Nanobody replacements against a Mycobacterium tuberculosis PPE family protein

The starting design was a 115-residue nanobody lying across a helical face of a PPE family protein from Mycobacterium tuberculosis, engaging it through CDR2, CDR3 and the framework. All structures and outcomes here were predicted by computation, and none was measured.

Target sequence: MHPMIPAEYISNIIYEGPGADSLFFAAEQLRLMYNSANMTAKSLTDRLGELQENWKGSSSDLMADAAGRYLDWLTKHSRQILETAYVIDFLAYVLSFITNLRYRRTTR

Starting nanobody: EVQLVESGGGLVQTGDSLRLSCAASGSLSSNYAMAWFRQAPGKQRELVARVFANGRTLYADFAKVRFTISRDTAKQTVYLQMSSLRPEDTAVYYCAVIDGYYYYWGQGTQVTVSS

Backbone model:
Amino acid sequence: MHPMIPAEYISNIIYEGPGADSLFFAAEQLRLMYNSANMTAKSLTDRLGELQENWKGSSSDLMADAAGRYLDWLTKHSRQILETAYVIDFLAYVLSFITNLRYRRTTR
Amino acid sequence: EVQLVESGGGLVQTGDSLRLSCAASGSLSSNYAMAWFRQAPGKQRELVARVFANGRTLYADFAKVRFTISRDTAKQTVYLQMSSLRPEDTAVYYCAVIDGYYYYWGQGTQVTVSS
Repeated sequence: MHPMIPAEYISNIIYEGPGADSLFFAAEQLRLMYNSANMTAKSLTDRLGELQENWKGSSSDLMADAAGRYLDWLTKHSRQILETAYVIDFLAYVLSFITNLRYRRTTR
Repeated sequence: EVQLVESGGGLVQTGDSLRLSCAASGSLSSNYAMAWFRQAPGKQRELVARVFANGRTLYADFAKVRFTISRDTAKQTVYLQMSSLRPEDTAVYYCAVIDGYYYYWGQGTQVTVSS
């Protein structure tokens, strides 16, 4: 068991500027996932609209209801991803600020 | 509500330069960031560059040498100066605004680089 490895890894992230950049990249990756989910939701909505123009009745209504529940689920979980991206951005800003203060002290 | 309008795309030759612009309308906080993404046909959308409220920049590896992101805070506008363009830079370029929990996208502008 190597209990020192996590502490050493965390220390490197805190004291080295590249760690903040990695967190900003991670936040942008999460925003891309959010955007992809939104594009999927729009595509599904458009396809359902096209389908229902030529398909009426209780089967069409059941399909639309099921698709609506999936869209609600997708929207909810994509919002959680976006909120996570915000939190990671915030942590990256804090780390960047701390790193910048240490850098300025060492270059005087 | 924030709306984004990209412009400056077009057809250019390998080696050319091109400058993209994106203006955000509407109210933003004092701490928003702006970014450029691109999506080539059949590929995933990818980050090109981000410019922060304090002027700091972040570049994807492929963009570090040839592309420059900048902003005009008074106009709520971001620019992407692209140099030494290659056919693999052919994509739709999208601008985005990150303002706390809010995330806005533009409609995209096509950049096509012929060999």

Numbering runs sequentially along each chain, without an antibody scheme. In CDR2, R50 formed salt bridges with target E28 and D89, R56 formed one with target D21, and F52 and L58 lay against target F24. In CDR3, I98 and Y103 met target R31, while Y101 rested on target E83 and Y86. Framework residues F37, R45, L47 and W105 covered target F25, E28, L32 and N35. Each candidate was built on the best design so far, the baseline, and compared with it.

The first candidate combined I98Y and Y103M in CDR3, and computed binding went up. Y98 kept the isoleucine's contact with target R31 and also reached target E28, hydrogen-bonding to it. M103 retained target R31 and L82 but gave up Y34, and binder W105 left target L32. The new hydrogen bond is a plausible contributor, but neither replacement can take the credit alone. Both entered the baseline.

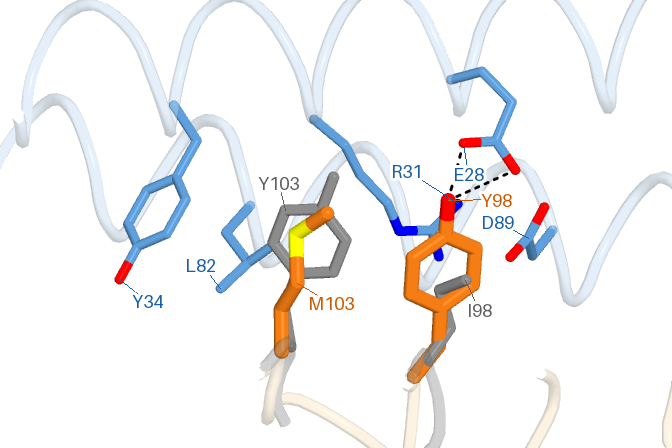
I98Y and Y103M near target E28, R31, Y34, L82 and D89, with old side chains gray, new ones orange and target residues blue. Dashes in these pictures mark polar contacts in a single prediction; the text follows the consensus of the predictions, so the two can differ.

L58Y, in CDR2, ranked far worse. The leucine had nestled against target D21, F24 and F25, and with tyrosine the nanobody could not be placed reliably. A larger, rigid ring may not fit beside the two phenylalanines.

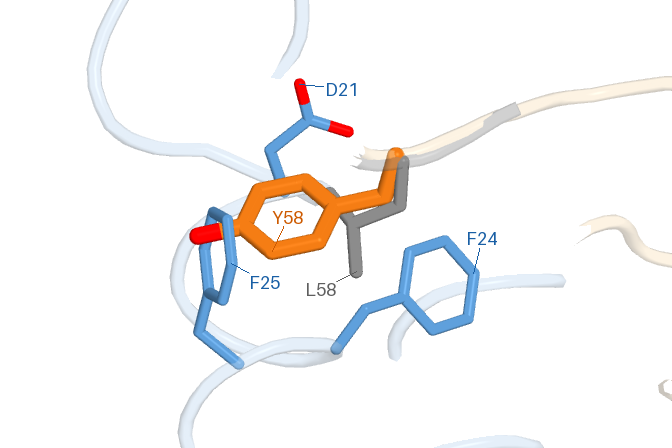
L58Y laid onto the earlier pose, with target D21, F24 and F25.

Y98R came out far behind in the prediction, with no dependable binding mode. Arginine might have paired with target E28, the tyrosine's hydrogen-bond partner, but it would also bring positive charge toward target R31, which binder R50 already approached. Repulsion is one possible explanation.

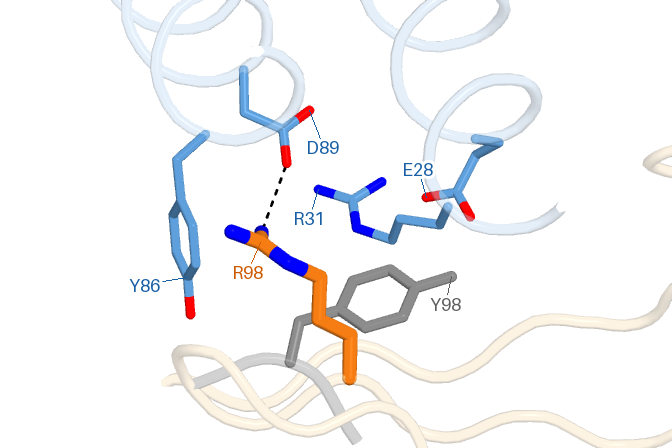
Y98R with target E28, R31, Y86 and D89.

With L58W, computed binding fell steeply and the placement became uncertain. Tryptophan is bulkier still than tyrosine, reinforcing the inference that the spot beside target D21, F24 and F25 had little spare room.

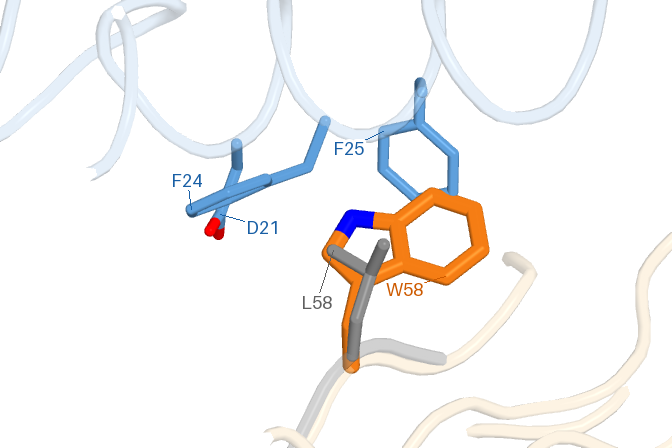
L58W superimposed on the earlier pose beside target D21, F24 and F25.

R56L scored far below the baseline, and no convincing complex emerged. This CDR2 arginine had made a salt bridge with target D21, leaned on F24 and hydrogen-bonded to S96. Leucine could supply nonpolar contact but neither polar interaction, which probably mattered.

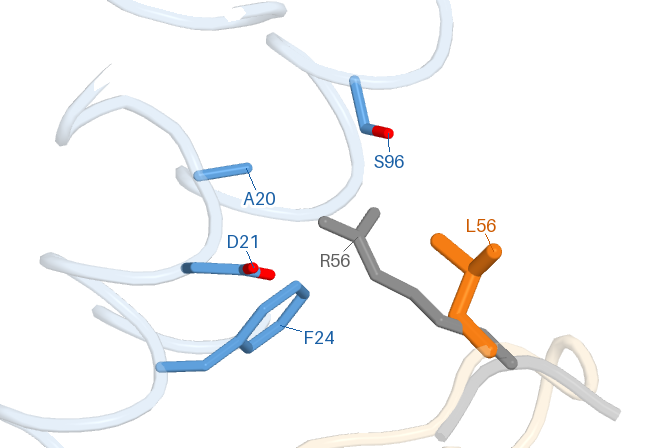
R56L laid onto the earlier pose, with target A20, D21, F24 and S96.

F52Y, also in CDR2, ranked far worse and left the docking unresolved. The phenylalanine had sat against target F24, and tyrosine adds only a hydroxyl. That group may have been crowded or buried without a partner, though the contacts do not settle it.

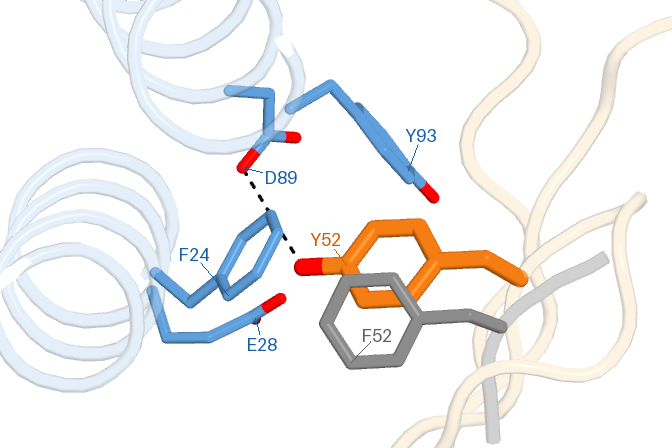
F52Y among target F24, E28, D89 and Y93.

G100R, in CDR3, came out ahead in the prediction. Glycine had only grazed target Y86, whereas arginine laid its long side chain against that residue, a likely source of the gain. Binder M103 traded target L82 for Y34, and binder Y101 stopped resting on target Y86. R100 was carried forward.

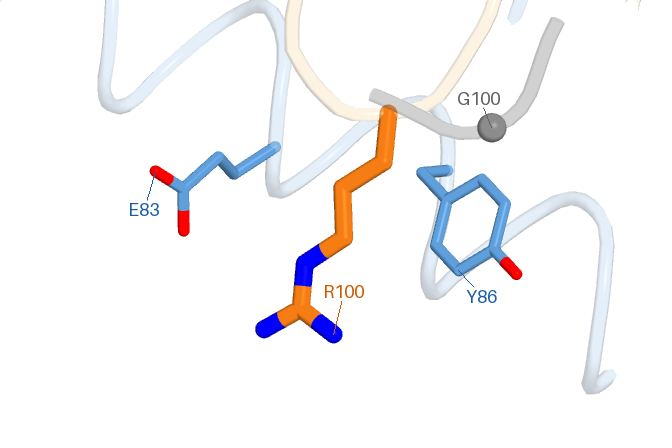
G100R beside target E83 and Y86.

Computed binding dropped sharply with R50N, and no trustworthy arrangement was found. Despite lying near the like-charged target R31, this CDR2 arginine had bridged target E28 and D89. Short, neutral asparagine can form neither salt bridge, suggesting that those attractions outweighed the repulsion.

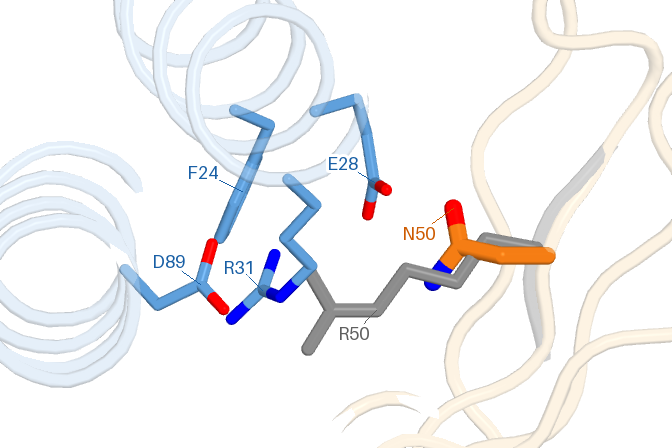
R50N overlaid on the earlier pose, with target F24, E28, R31 and D89.

Y101P, in CDR3, scored above the baseline. The tyrosine had by then been making a backbone hydrogen bond to target R79, while proline only brushed target L82 and Y86. Its neighbors gained, however: binder Y98 settled against target Y86, and binder D99 and Y102 made backbone hydrogen bonds to that same residue. Proline restricts the backbone and may have held the loop in a better-fitting shape. It joined the baseline.

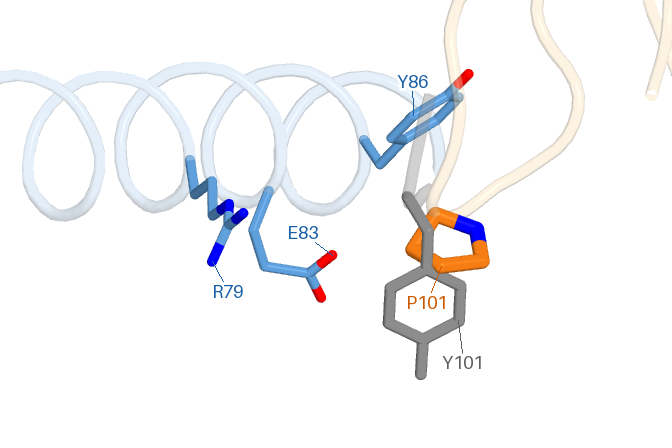
Y101P with target R79, E83 and Y86.

R56Y ranked worse. The arginine's links to target D21, F24 and S96 disappeared, and tyrosine found no consistent partner. As with leucine, an uncharged side chain seemed a poor substitute next to the target's aspartate.

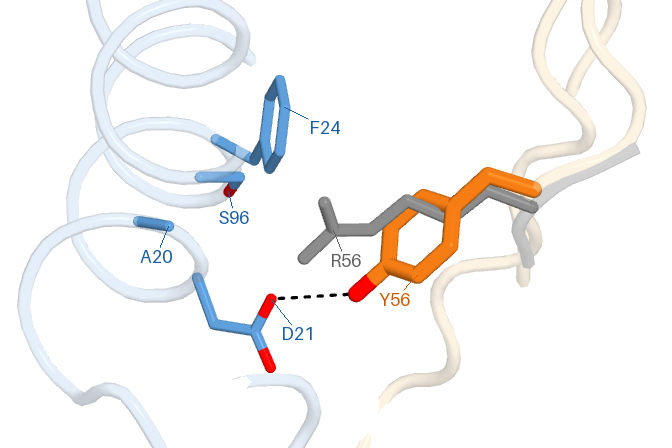
R56Y near target A20, D21, F24 and S96.

Y98R, tried on the baseline now containing R100 and P101, came out far behind in the prediction. The tyrosine had been touching target Y86 as well as E28 and R31, and arginine again left the nanobody without a credible position. The altered loop apparently made it no more acceptable.

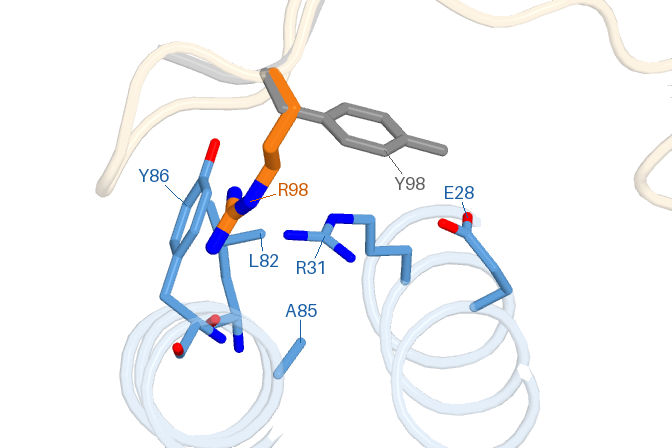
Y98R laid onto the earlier pose, with target E28, R31, L82, A85 and Y86.

P101G sent computed binding far down, and the complex could not be modelled with confidence. Proline's light touch on target L82 and Y86 seems too little to explain so large a loss. Glycine's flexibility more likely unsettled the loop, which fits a structural role for proline.

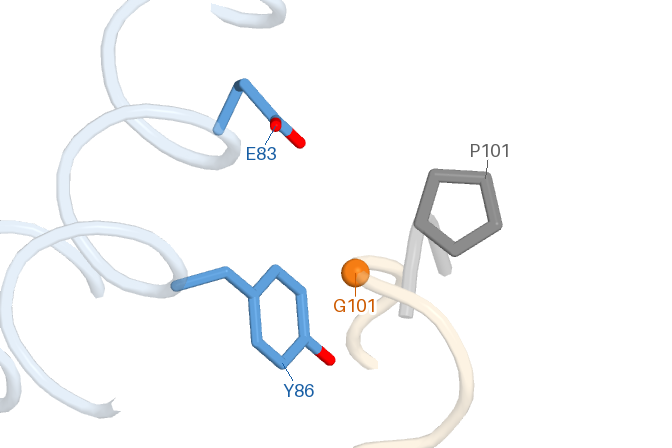
P101G superimposed on the earlier pose beside target E83 and Y86.

Y102D, in CDR3, ranked about level with the baseline. Aspartate kept the backbone hydrogen bond to target Y86 and added a salt bridge with target R79, to which binder P101 also gained a backbone hydrogen bond. These additions brought no clear benefit, perhaps because an exposed ion pair competes with water. Y102 stayed.

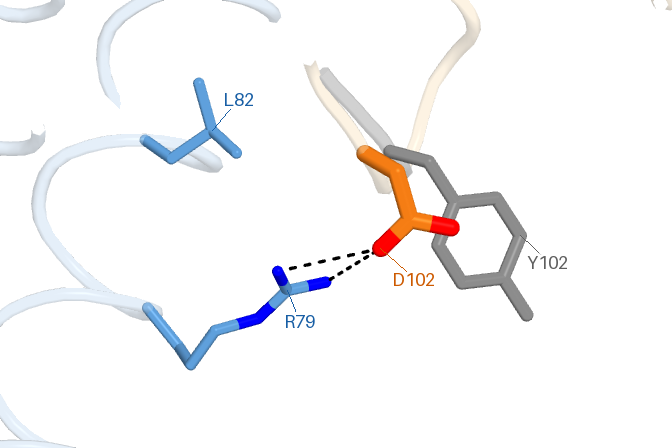
Y102D with target R79 and L82.

N54L in CDR2, paired with Y98L, scored far below the baseline. N54 had only skimmed target Y93, whereas L54 lay against target E16 and made a backbone hydrogen bond to it. L98 kept target R31 but lost Y86 and E28, including the hydrogen bond. Those losses could explain the fall, but the two replacements were not separated.

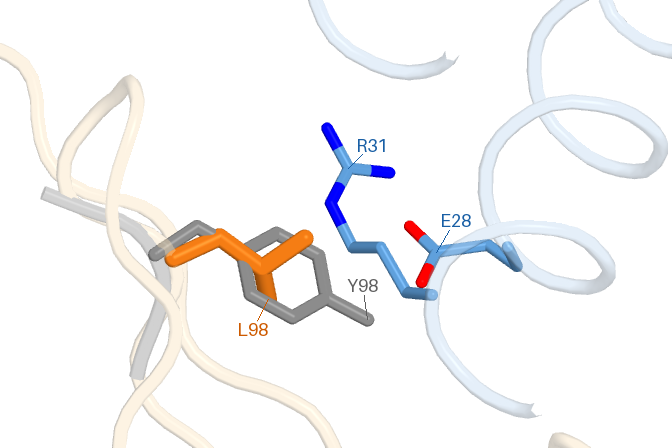
Y98L with target E28 and R31, the old binder laid onto the new pose.

The reversion R100G lowered computed binding. In this baseline the arginine both rested on target Y86 and formed a salt bridge with target E83, while glycine hardly reached Y86. Binder P101 moved against target Y86, but binder Y98, D99 and Y102 lost their contacts with it. The arginine thus appeared to support its neighbors' interactions too.

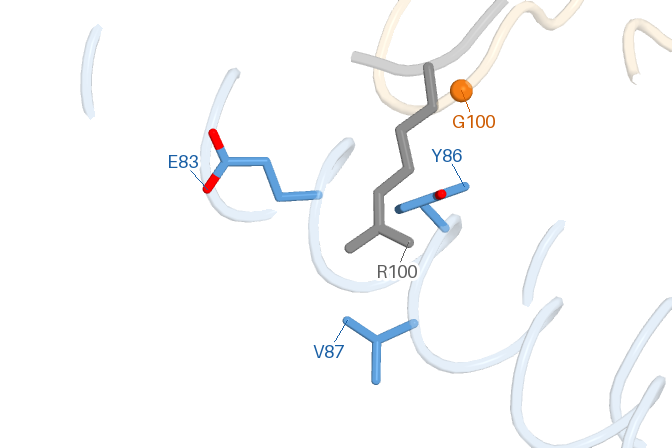
R100G beside target E83, Y86 and V87.

Y98W ranked far worse. Tryptophan preserved the hydrogen bond to target E28 and the packing against E28, R31 and Y86, so the contacts do not explain the result. Strain from the larger ring is only a guess.

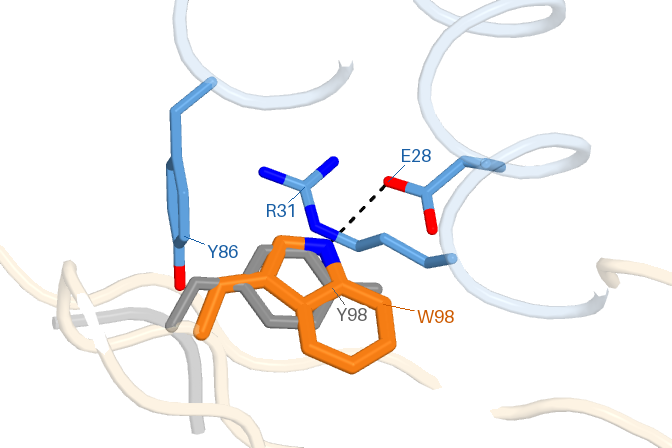
Y98W with target E28, R31 and Y86.

Y98R together with P101Y came out far behind in the prediction, without a reliable placement. The pair removed both the tyrosine that met target E28, R31 and Y86 and the proline thought to shape the loop. Each change had looked unfavorable in earlier comparisons, but their shares here are unknown.

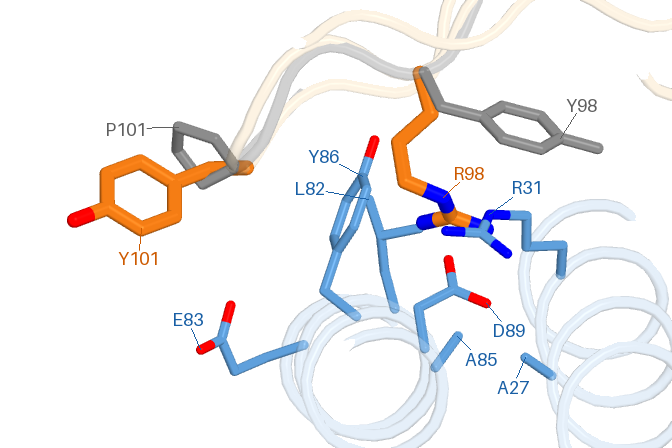
Y98R and P101Y overlaid on the earlier pose, with target A27, R31, L82, E83, A85, Y86 and D89.

For L58V with Y102E, computed binding went down heavily, and the nanobody shifted on the target. The shorter valine kept target F25 but lost D21 and F24. E102 retained the backbone hydrogen bond to target Y86 and formed a salt bridge with target R79. Because aspartate at 102 had been neutral in effect, suspicion falls on valine, though it was not tested alone.

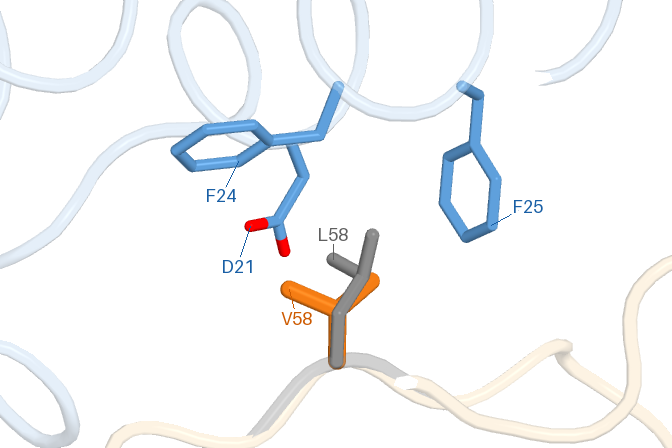
L58V with target D21, F24 and F25, the old binder laid onto the new pose.

The best design overall was the baseline established by Y101P, carrying I98Y, G100R, Y101P and Y103M, all in CDR3. It ranked far better than the start, with moderate confidence in its predicted interface.

Final nanobody: EVQLVESGGGLVQTGDSLRLSCAASGSLSSNYAMAWFRQAPGKQRELVARVFANGRTLYADFAKVRFTISRDTAKQTVYLQMSSLRPEDTAVYYCAVYDRPYMYWGQGTQVTVSS

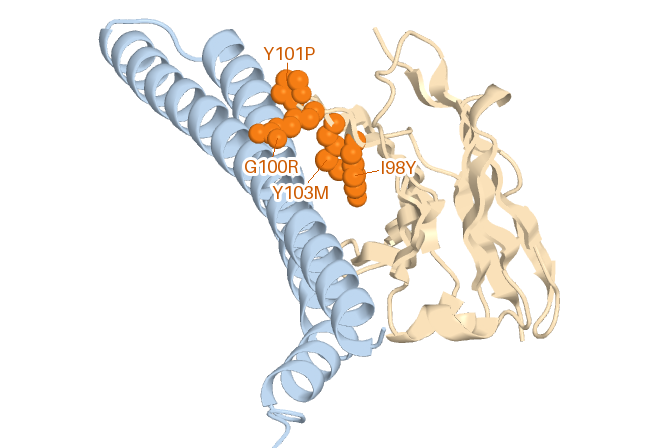
The whole final complex, with the target pale blue, the binder pale orange and side chains that differ from the start as orange spheres.

Against this target, the predictions favor a CDR2 with arginine at 50 for target E28 and D89, arginine at 56 for target D21 and S96, and closely fitting F52 and L58 at the target's F24 and F25 patch. They favor a CDR3 gathered around target Y86, with tyrosine at 98 also meeting target E28 and R31, arginine at 100 reaching target E83, and proline at 101, probably for loop shape. Binder M103, which arrived only alongside Y98, covers target R31, Y34 and L82, while the framework covers target F25, E28, L32 and N35. The predictions argue against uncharged replacements for those arginines, a hydroxyl at 52, large aromatics at 58, arginine or tryptophan at 98, and glycine at 101. A salt bridge from binder position 102 to target R79 offered no computed advantage.